Target, a Knr4/Smi1-like domain-containing protein from an unclassified Sphingomonas: MLFTATPRNRIFVTPRLLMFDGWALVRETQTVSAHSKLKEWWAKTGVLVPIERISDDRIVALEARYKIRLPPDFRAYLSESSPVRQNWDEEMGNWWPFSRIKNIPEEYDSRFTPENADKYLFFLDHCVWCWAWAISCADDATYGSIVTIGGPEKVVAASFSEFVDRYVSDWLSVS

Starting minibinder: MKEKIIKRLKKVLKKNMDFIKEKLKEIVKFNHPELESLVEQDFSDEEINEIKIKKYLKGSDKILSERIKILKKLVIEVKQ

Structure prediction before any mutation:
Amino acid sequence: MLFTATPRNRIFVTPRLLMFDGWALVRETQTVSAHSKLKEWWAKTGVLVPIERISDDRIVALEARYKIRLPPDFRAYLSESSPVRQNWDEEMGNWWPFSRIKNIPEEYDSRFTPENADKYLFFLDHCVWCWAWAISCADDATYGSIVTIGGPEKVVAASFSEFVDRYVSDWLSVS
Amino acid sequence: MKEKIIKRLKKVLKKNMDFIKEKLKEIVKFNHPELESLVEQDFSDEEINEIKIKKYLKGSDKILSERIKILKKLVIEVKQ
């Protein structure tokens, strides 16, 4: 018996109960996406690098190149909110443009990387690559988790959505 | 590096100096255990030079060269 996703999010079906009893209210409470929160935070803190939409064809090509399936919240981020160039935020995190998104082996020449490192994508570094964050796209229990790379590997969040929530509140908590 | 970015970097470093120093020490010890005695020194010291910075950071040579330029400016600005 195999489970393909984190059972906690599917077992309690709380959104289904809300949809049954209160369709419009559920949609309002459910719809604030990670990429929207991040864009709002960039705007509020005076980060002015333009963002662009990335076509589905380019997203699919990225997935094919690394033989991965992007976590849905990260896929939405790349699609809707990719900065057009290097984007240093208020805390000196550098959010990568789509063209720079790369797996760990292509970007980081070290023997101290996670298992299945080729399925992890870098998307953010601190300052000038003092350390970097990557998301697991591996088809295993790590799927969707965020790790820091550069020193000892450290899992800092279980999903891109959790990562963004904590990063914009207190970036040190996910560093 | 734009003046806005330099000001932002100084603010982040002043606000989070202890955490960032300890994080960078951790990174150096992990990648270069032979440099542990040097890591006990403050990274904000002017003694930090291009060669030490290259050893602490990994990446392509092109990206590393830009990182070194930014870090040199940052070390000077933080000391003010």

All structures and binding outcomes described here were computed by a prediction model, not measured.

## Mutant 1: K52M

K52, in the binder's third helix, had no steady contact with the target. With methionine there, predicted affinity increased greatly, and this mutant became the incumbent. M52 packed against target C127 and C130, and the pose shifted, bringing binder K55 and Y56 onto V128, while binder I27 left G151 and I70 left V128. A flexible, nonpolar side chain probably suited the two cysteines better than a charged one.

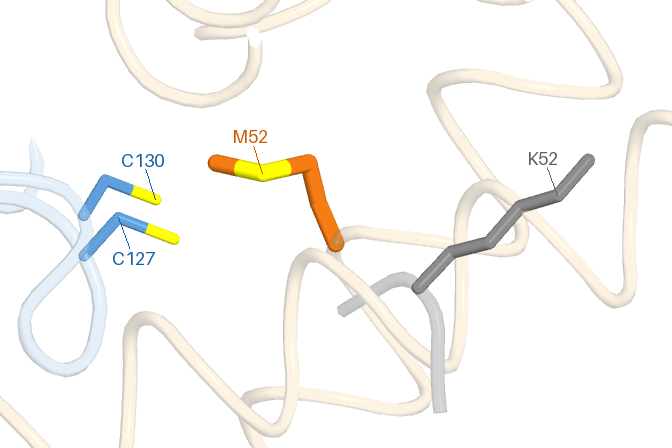
K52M with target C127 and C130, the old binder overlaid on the new pose; in the close-ups the old side chain is gray, the new one orange and target residues blue. Each close-up shows one of several predicted models, with close polar atoms joined by dashes; the discussion ignores those that don't recur across predictions.

## Mutant 2: N31T

N31, in the binder's first helix, hydrogen-bonded to the backbone of target G150. Its replacement by threonine was expected to reduce affinity sharply. No reliable pose emerged, so the new contacts could not be read. The shorter, branched threonine may have been unable to reach where the amide did.

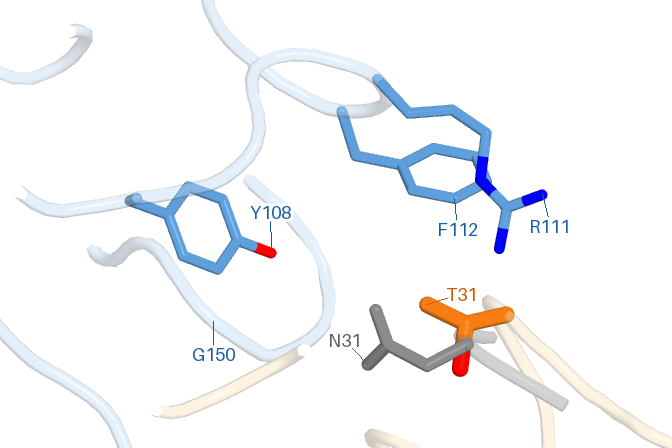
N31T with target Y108, R111, F112 and G150.

## Mutant 3: K55L

K55, in the binder's third helix, hydrogen-bonded to the backbone of target V128 and W129 and lay against V128 and C130. The leucine mutant outperformed the incumbent in silico and replaced it. L55 kept only the C130 contact, which M52 lost. Elsewhere, binder R8 reached V47, and N31 and S65 gained hydrogen bonds to Y108 and E107, respectively. The lysine's hydrogen bonds may not have repaid the cost of holding a charge against this largely nonpolar loop.

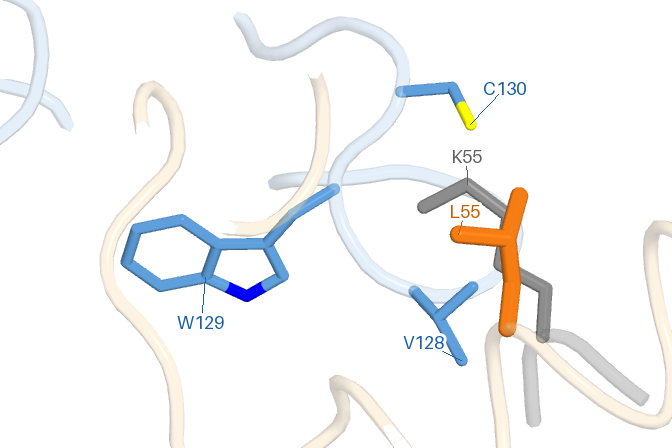
K55L with target V128, W129 and C130.

## Mutant 4: I27Q

I27, in the binder's first helix, rested on target C130 and W131. Glutamine left predicted affinity essentially unchanged, and the incumbent stayed. Q27 kept both contacts and added a hydrogen bond to the C130 backbone, while binder L64 picked up F122. The new bond perhaps only offset the cost of stripping water from the amide.

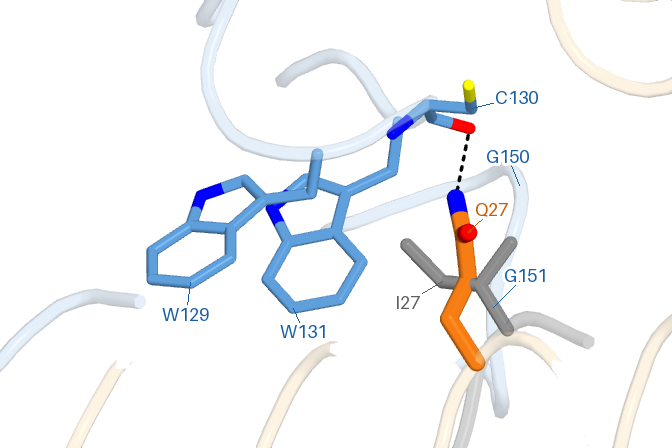
I27Q with target W129, C130, W131, G150 and G151.

## Mutant 5: F30R

The ring of binder F30, in the first helix, packed against target F112, G151 and P152. Predicted affinity was far lower with arginine. R30 exchanged that packing for a hydrogen bond to the G150 backbone, and the pose shifted: binder L9 and L13 moved onto W88, I5 left M92, and R8 lost D89 and E90 while bonding to the T45 backbone. A flexible, charged chain was probably a poor substitute for a flat ring on this nonpolar patch.

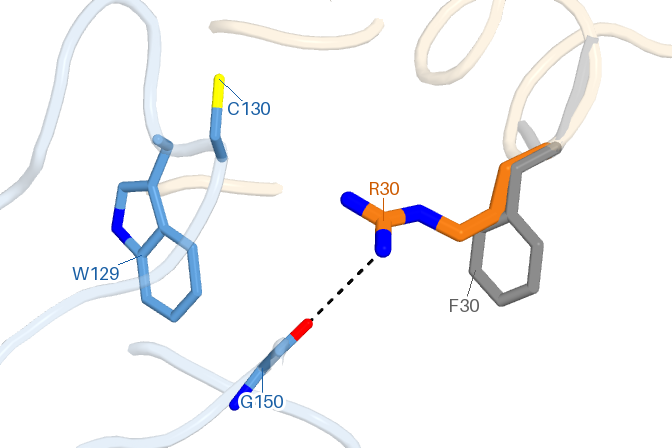
F30R with target W129, C130 and G150, the old binder overlaid on the new pose.

## Mutant 6: I27V

Binder I27, which lay on target C130 and W131, was shortened to valine. The mutant was level with the incumbent by the score and was not kept. V27 only grazed C130, W131, G150 and G151, and binder R8 lost V47. Together with I27Q, this suggested that the outcome depended little on close nonpolar packing at position 27.

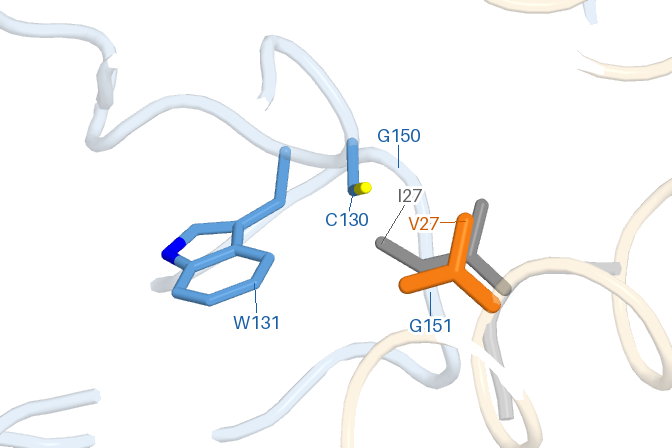
I27V with target C130, W131, G150 and G151.

## Mutant 7: Y56F

Y56, in the binder's third helix, leaned on target W88 in the incumbent. Removing its hydroxyl made no appreciable difference to predicted affinity, so tyrosine was retained. F56 stayed on W88 and also touched M92. The hydroxyl, which had no hydrogen-bond partner on the target, appeared dispensable.

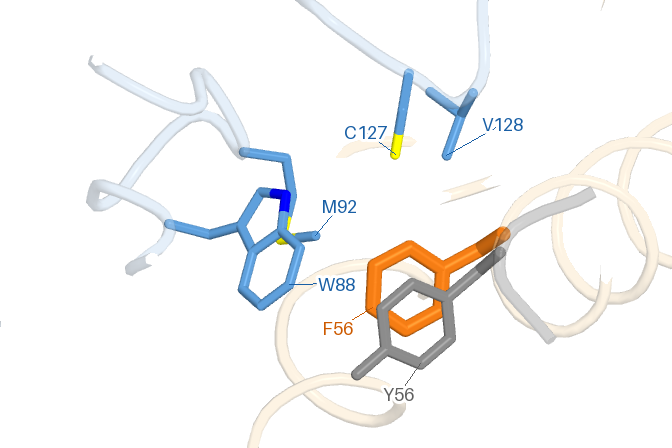
Y56F with target W88, M92, C127 and V128.

## Mutant 8: F19Y

F19, in the binder's first helix, packed against L172 and S175 at the target's C-terminus. When it became tyrosine, predicted affinity decreased. Y19 preserved both contacts and added a hydrogen bond to the S175 backbone. Binder L64 gained packing on E107, but I5 lost M92 and R8 lost V47. The local contacts did not explain the decline, though accommodating the hydroxyl may have loosened the start of the helix.

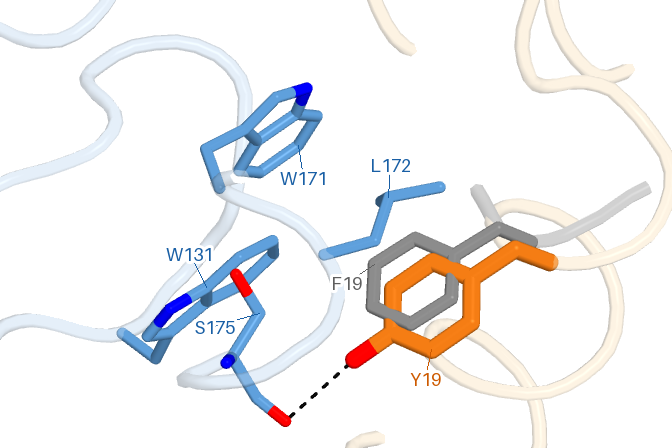
F19Y with target W131, W171, L172 and S175.

## Mutant 9: I27Q and F30I

Two binder residues changed together: I27, on target C130 and W131, and F30, on F112, G151 and P152. The pair was far inferior to the incumbent by the score. The binder took a different pose, with Q27 against W88 and V128 and hydrogen-bonded to N94, and I30 against Q86. Since I27Q alone had been neutral, F30I was the likely cause, suggesting that nonpolar character without the ring was not enough.

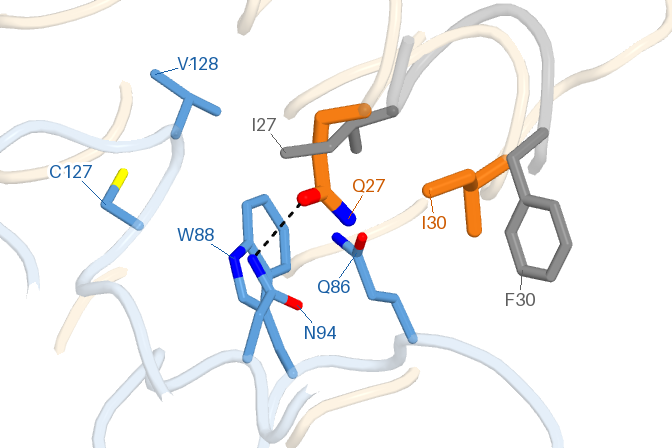
I27Q and F30I with target Q86, W88, N94, C127 and V128, the old binder overlaid on the new pose.

## Mutant 10: N31T and L71I

In the incumbent, binder N31 hydrogen-bonded to target Y108 and the G150 backbone, and L71, in the fourth helix, touched C130. Mutating both lowered predicted affinity greatly. Neither new residue held a steady contact, binder L55 and L64 came off C130, and L64 also left I149. N31T had been damaging alone on an earlier incumbent, so losing the amide could have been sufficient; the effect of L71I was not isolated.

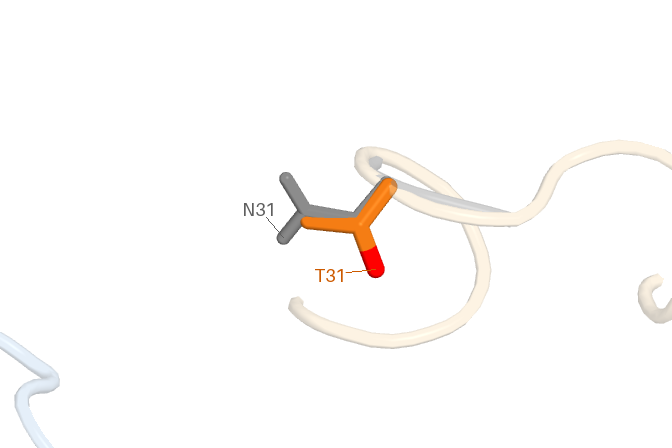
N31T, with the old binder overlaid on the new pose.

## Mutant 11: R8K and K23E

Both mutations lay in the binder's first helix. R8 hydrogen-bonded to the backbone of target W88 and D89 and packed on V47, E90 and M92, while K23 lay against W131. This mutant underperformed in silico by a wide margin. In a different pose, K8 touched only V47 and E23 sat on C130. Lysine may have failed to reproduce arginine's branched hydrogen bonding, or glutamate may have been unwelcome on this acid-rich target; the two effects could not be separated.

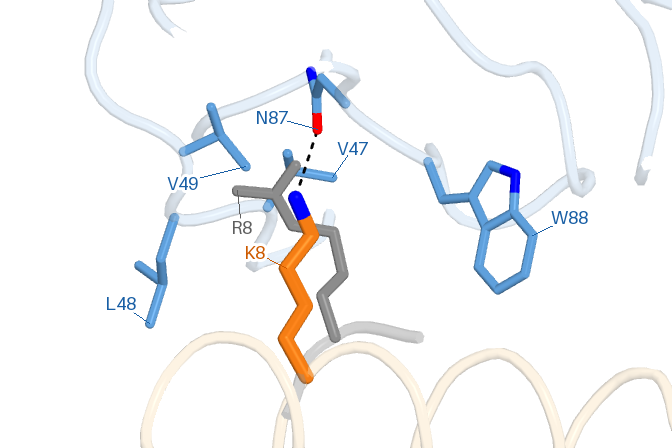
R8K with target V47, L48, V49, N87 and W88, the old binder overlaid on the new pose.

## Mutant 12: Y56I

Binder Y56, the neighbor of target W88, was replaced by isoleucine. Predicted affinity held steady, and the incumbent was retained. I56 still packed on W88, although binder I5 lost M92. As tyrosine, phenylalanine and isoleucine all fared alike, a sizable hydrophobic group seemed adequate here, with or without a ring.

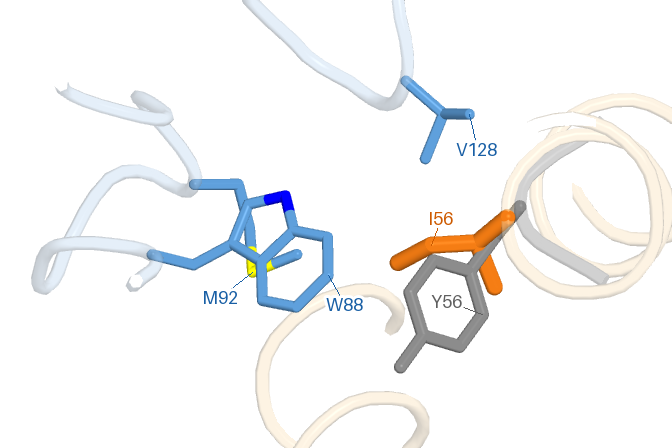
Y56I with target W88, M92 and V128.

## Mutant 13: F30N and R67Y

Binder F30 covered target F112, G151 and P152, and R67, in the fourth helix, touched V128. Together, the two mutations were expected to reduce affinity severely. The model could not place the binder with confidence. Loss of the F30 ring fit the earlier results at that position, but R67Y was never tested alone and may also have contributed.

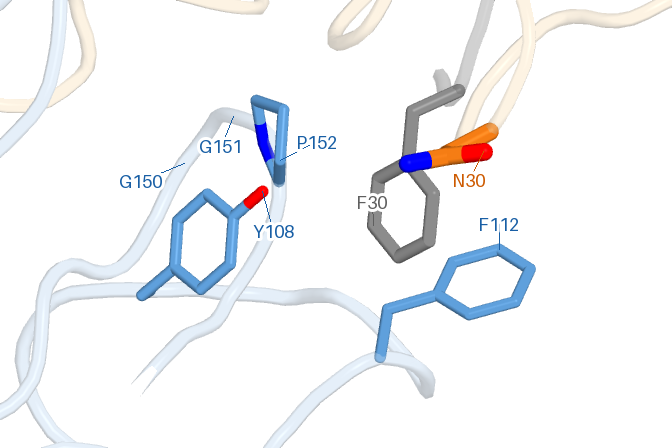
F30N with target Y108, F112, G150, G151 and P152.

## Mutant 14: E26I and F30H

Binder E26 touched target P152, which F30, one helical turn along, contacted together with F112 and G151. For the double mutant, predicted affinity was much lower. Neither I26 nor H30 kept a steady contact, and binder L55 and L64 lost C130 and I149, respectively. Histidine's smaller, more polar ring may have been unable to stand in for phenylalanine, though E26I could have shared the responsibility.

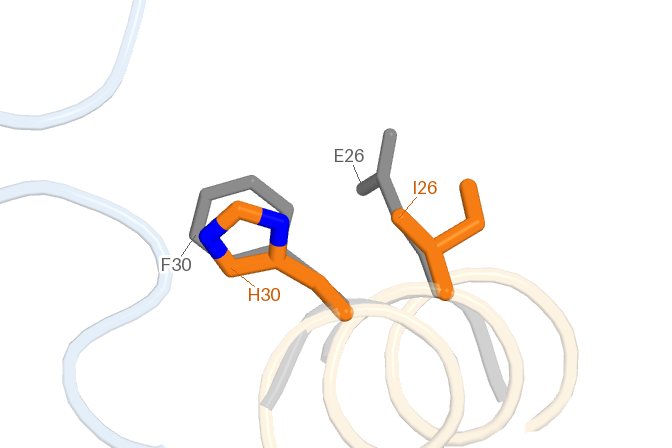
F30H and E26I, with the old binder overlaid on the new pose.

## Mutant 15: L64I and S65R

In the binder's fourth helix, L64 packed on target Y108, C130 and I149, and S65 hydrogen-bonded to the side chain and backbone of D109. Both formed backbone-to-backbone hydrogen bonds with E107. Predicted affinity was higher with the two mutations, and the mutant became the incumbent.

I64 packed among W96, E107, Y108 and F122, and its backbone made a further hydrogen bond to E107. R65 gave up D109 and bonded to the backbone of P105 and Y108. The backbone pairing with E107 survived, while binder L55 left C130. Isoleucine may have fitted the aromatic cluster better, and arginine's reach may have helped it find backbone carbonyls, but neither mutation could be credited separately.

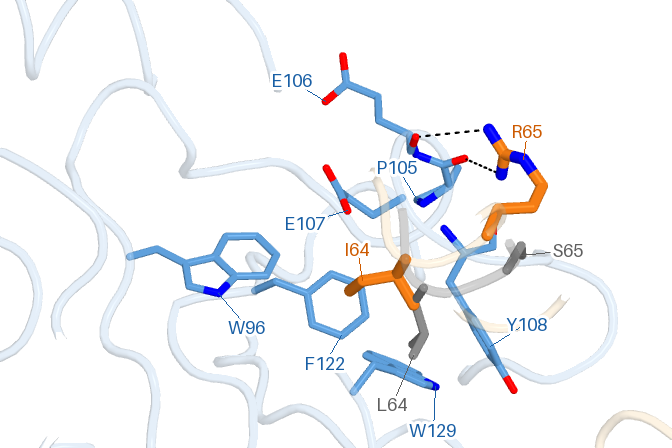
L64I and S65R with target W96, P105, E106, E107, Y108, F122 and W129.

## Mutant 16: L9R and I27V

In the binder's first helix, L9 packed against target M92 and C127, and I27 against W131. Predicted affinity decreased steeply when both were mutated, and no trustworthy pose was found. I27V had been neutral on the previous incumbent, which pointed toward L9R. A charge pressed against methionine and cysteine would probably have been costly.

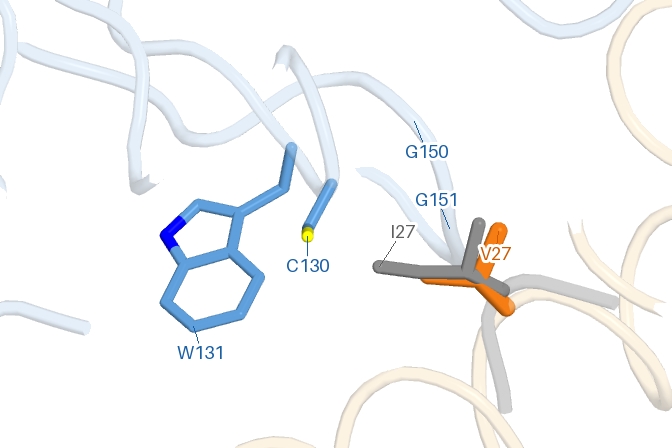
I27V with target C130, W131, G150 and G151.

## Final design and target preferences

The best design overall was mutant 15, which carried K52M, K55L, L64I and S65R. Its predicted affinity was far higher than that of the starting design, and its interface was modelled with confidence.

Final sequence: MKEKIIKRLKKVLKKNMDFIKEKLKEIVKFNHPELESLVEQDFSDEEINEIMIKLYLKGSDKIIRERIKILKKLVIEVKQ

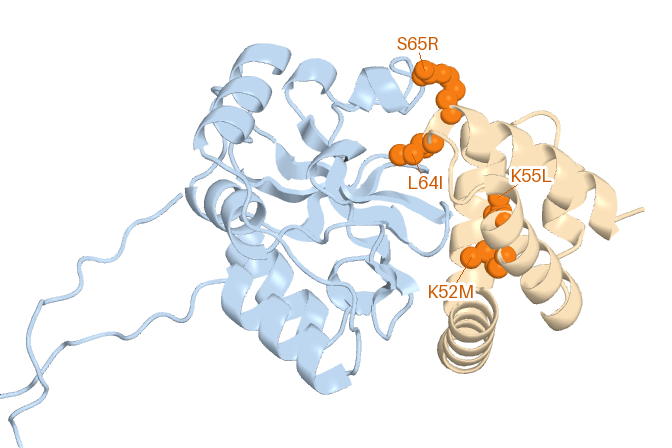
The final complex, with the target pale blue, the binder pale orange and the side chains that differ from the start as orange spheres.

In the binder's first helix, the predictions favored phenylalanine at 30 against target F112, G151 and P152, and asparagine at 31 bonding to Y108 and G150. Every mutant that altered either fared far worse. Phenylalanine was also preferred to tyrosine at 19, beside L172. Evidence from double mutants, which was less certain, supported keeping R8 on the W88–D89 backbone and a nonpolar residue at 9 against M92 and C127.

In the third helix, the predictions favored methionine at 52 and leucine at 55 over lysine, facing the target's C127–C130 loop. In the fourth, they favored I64 and R65 as a pair, engaging the aromatic cluster and the P105–Y108 backbone. Positions 27 and 56 tolerated the single substitutions tried. Overall, the predictions argued against placing charges on the nonpolar patches, removing the F30 ring or the N31 amide, and adding hydrogen bonds for their own sake, which brought no gain at 19, 27 or 30.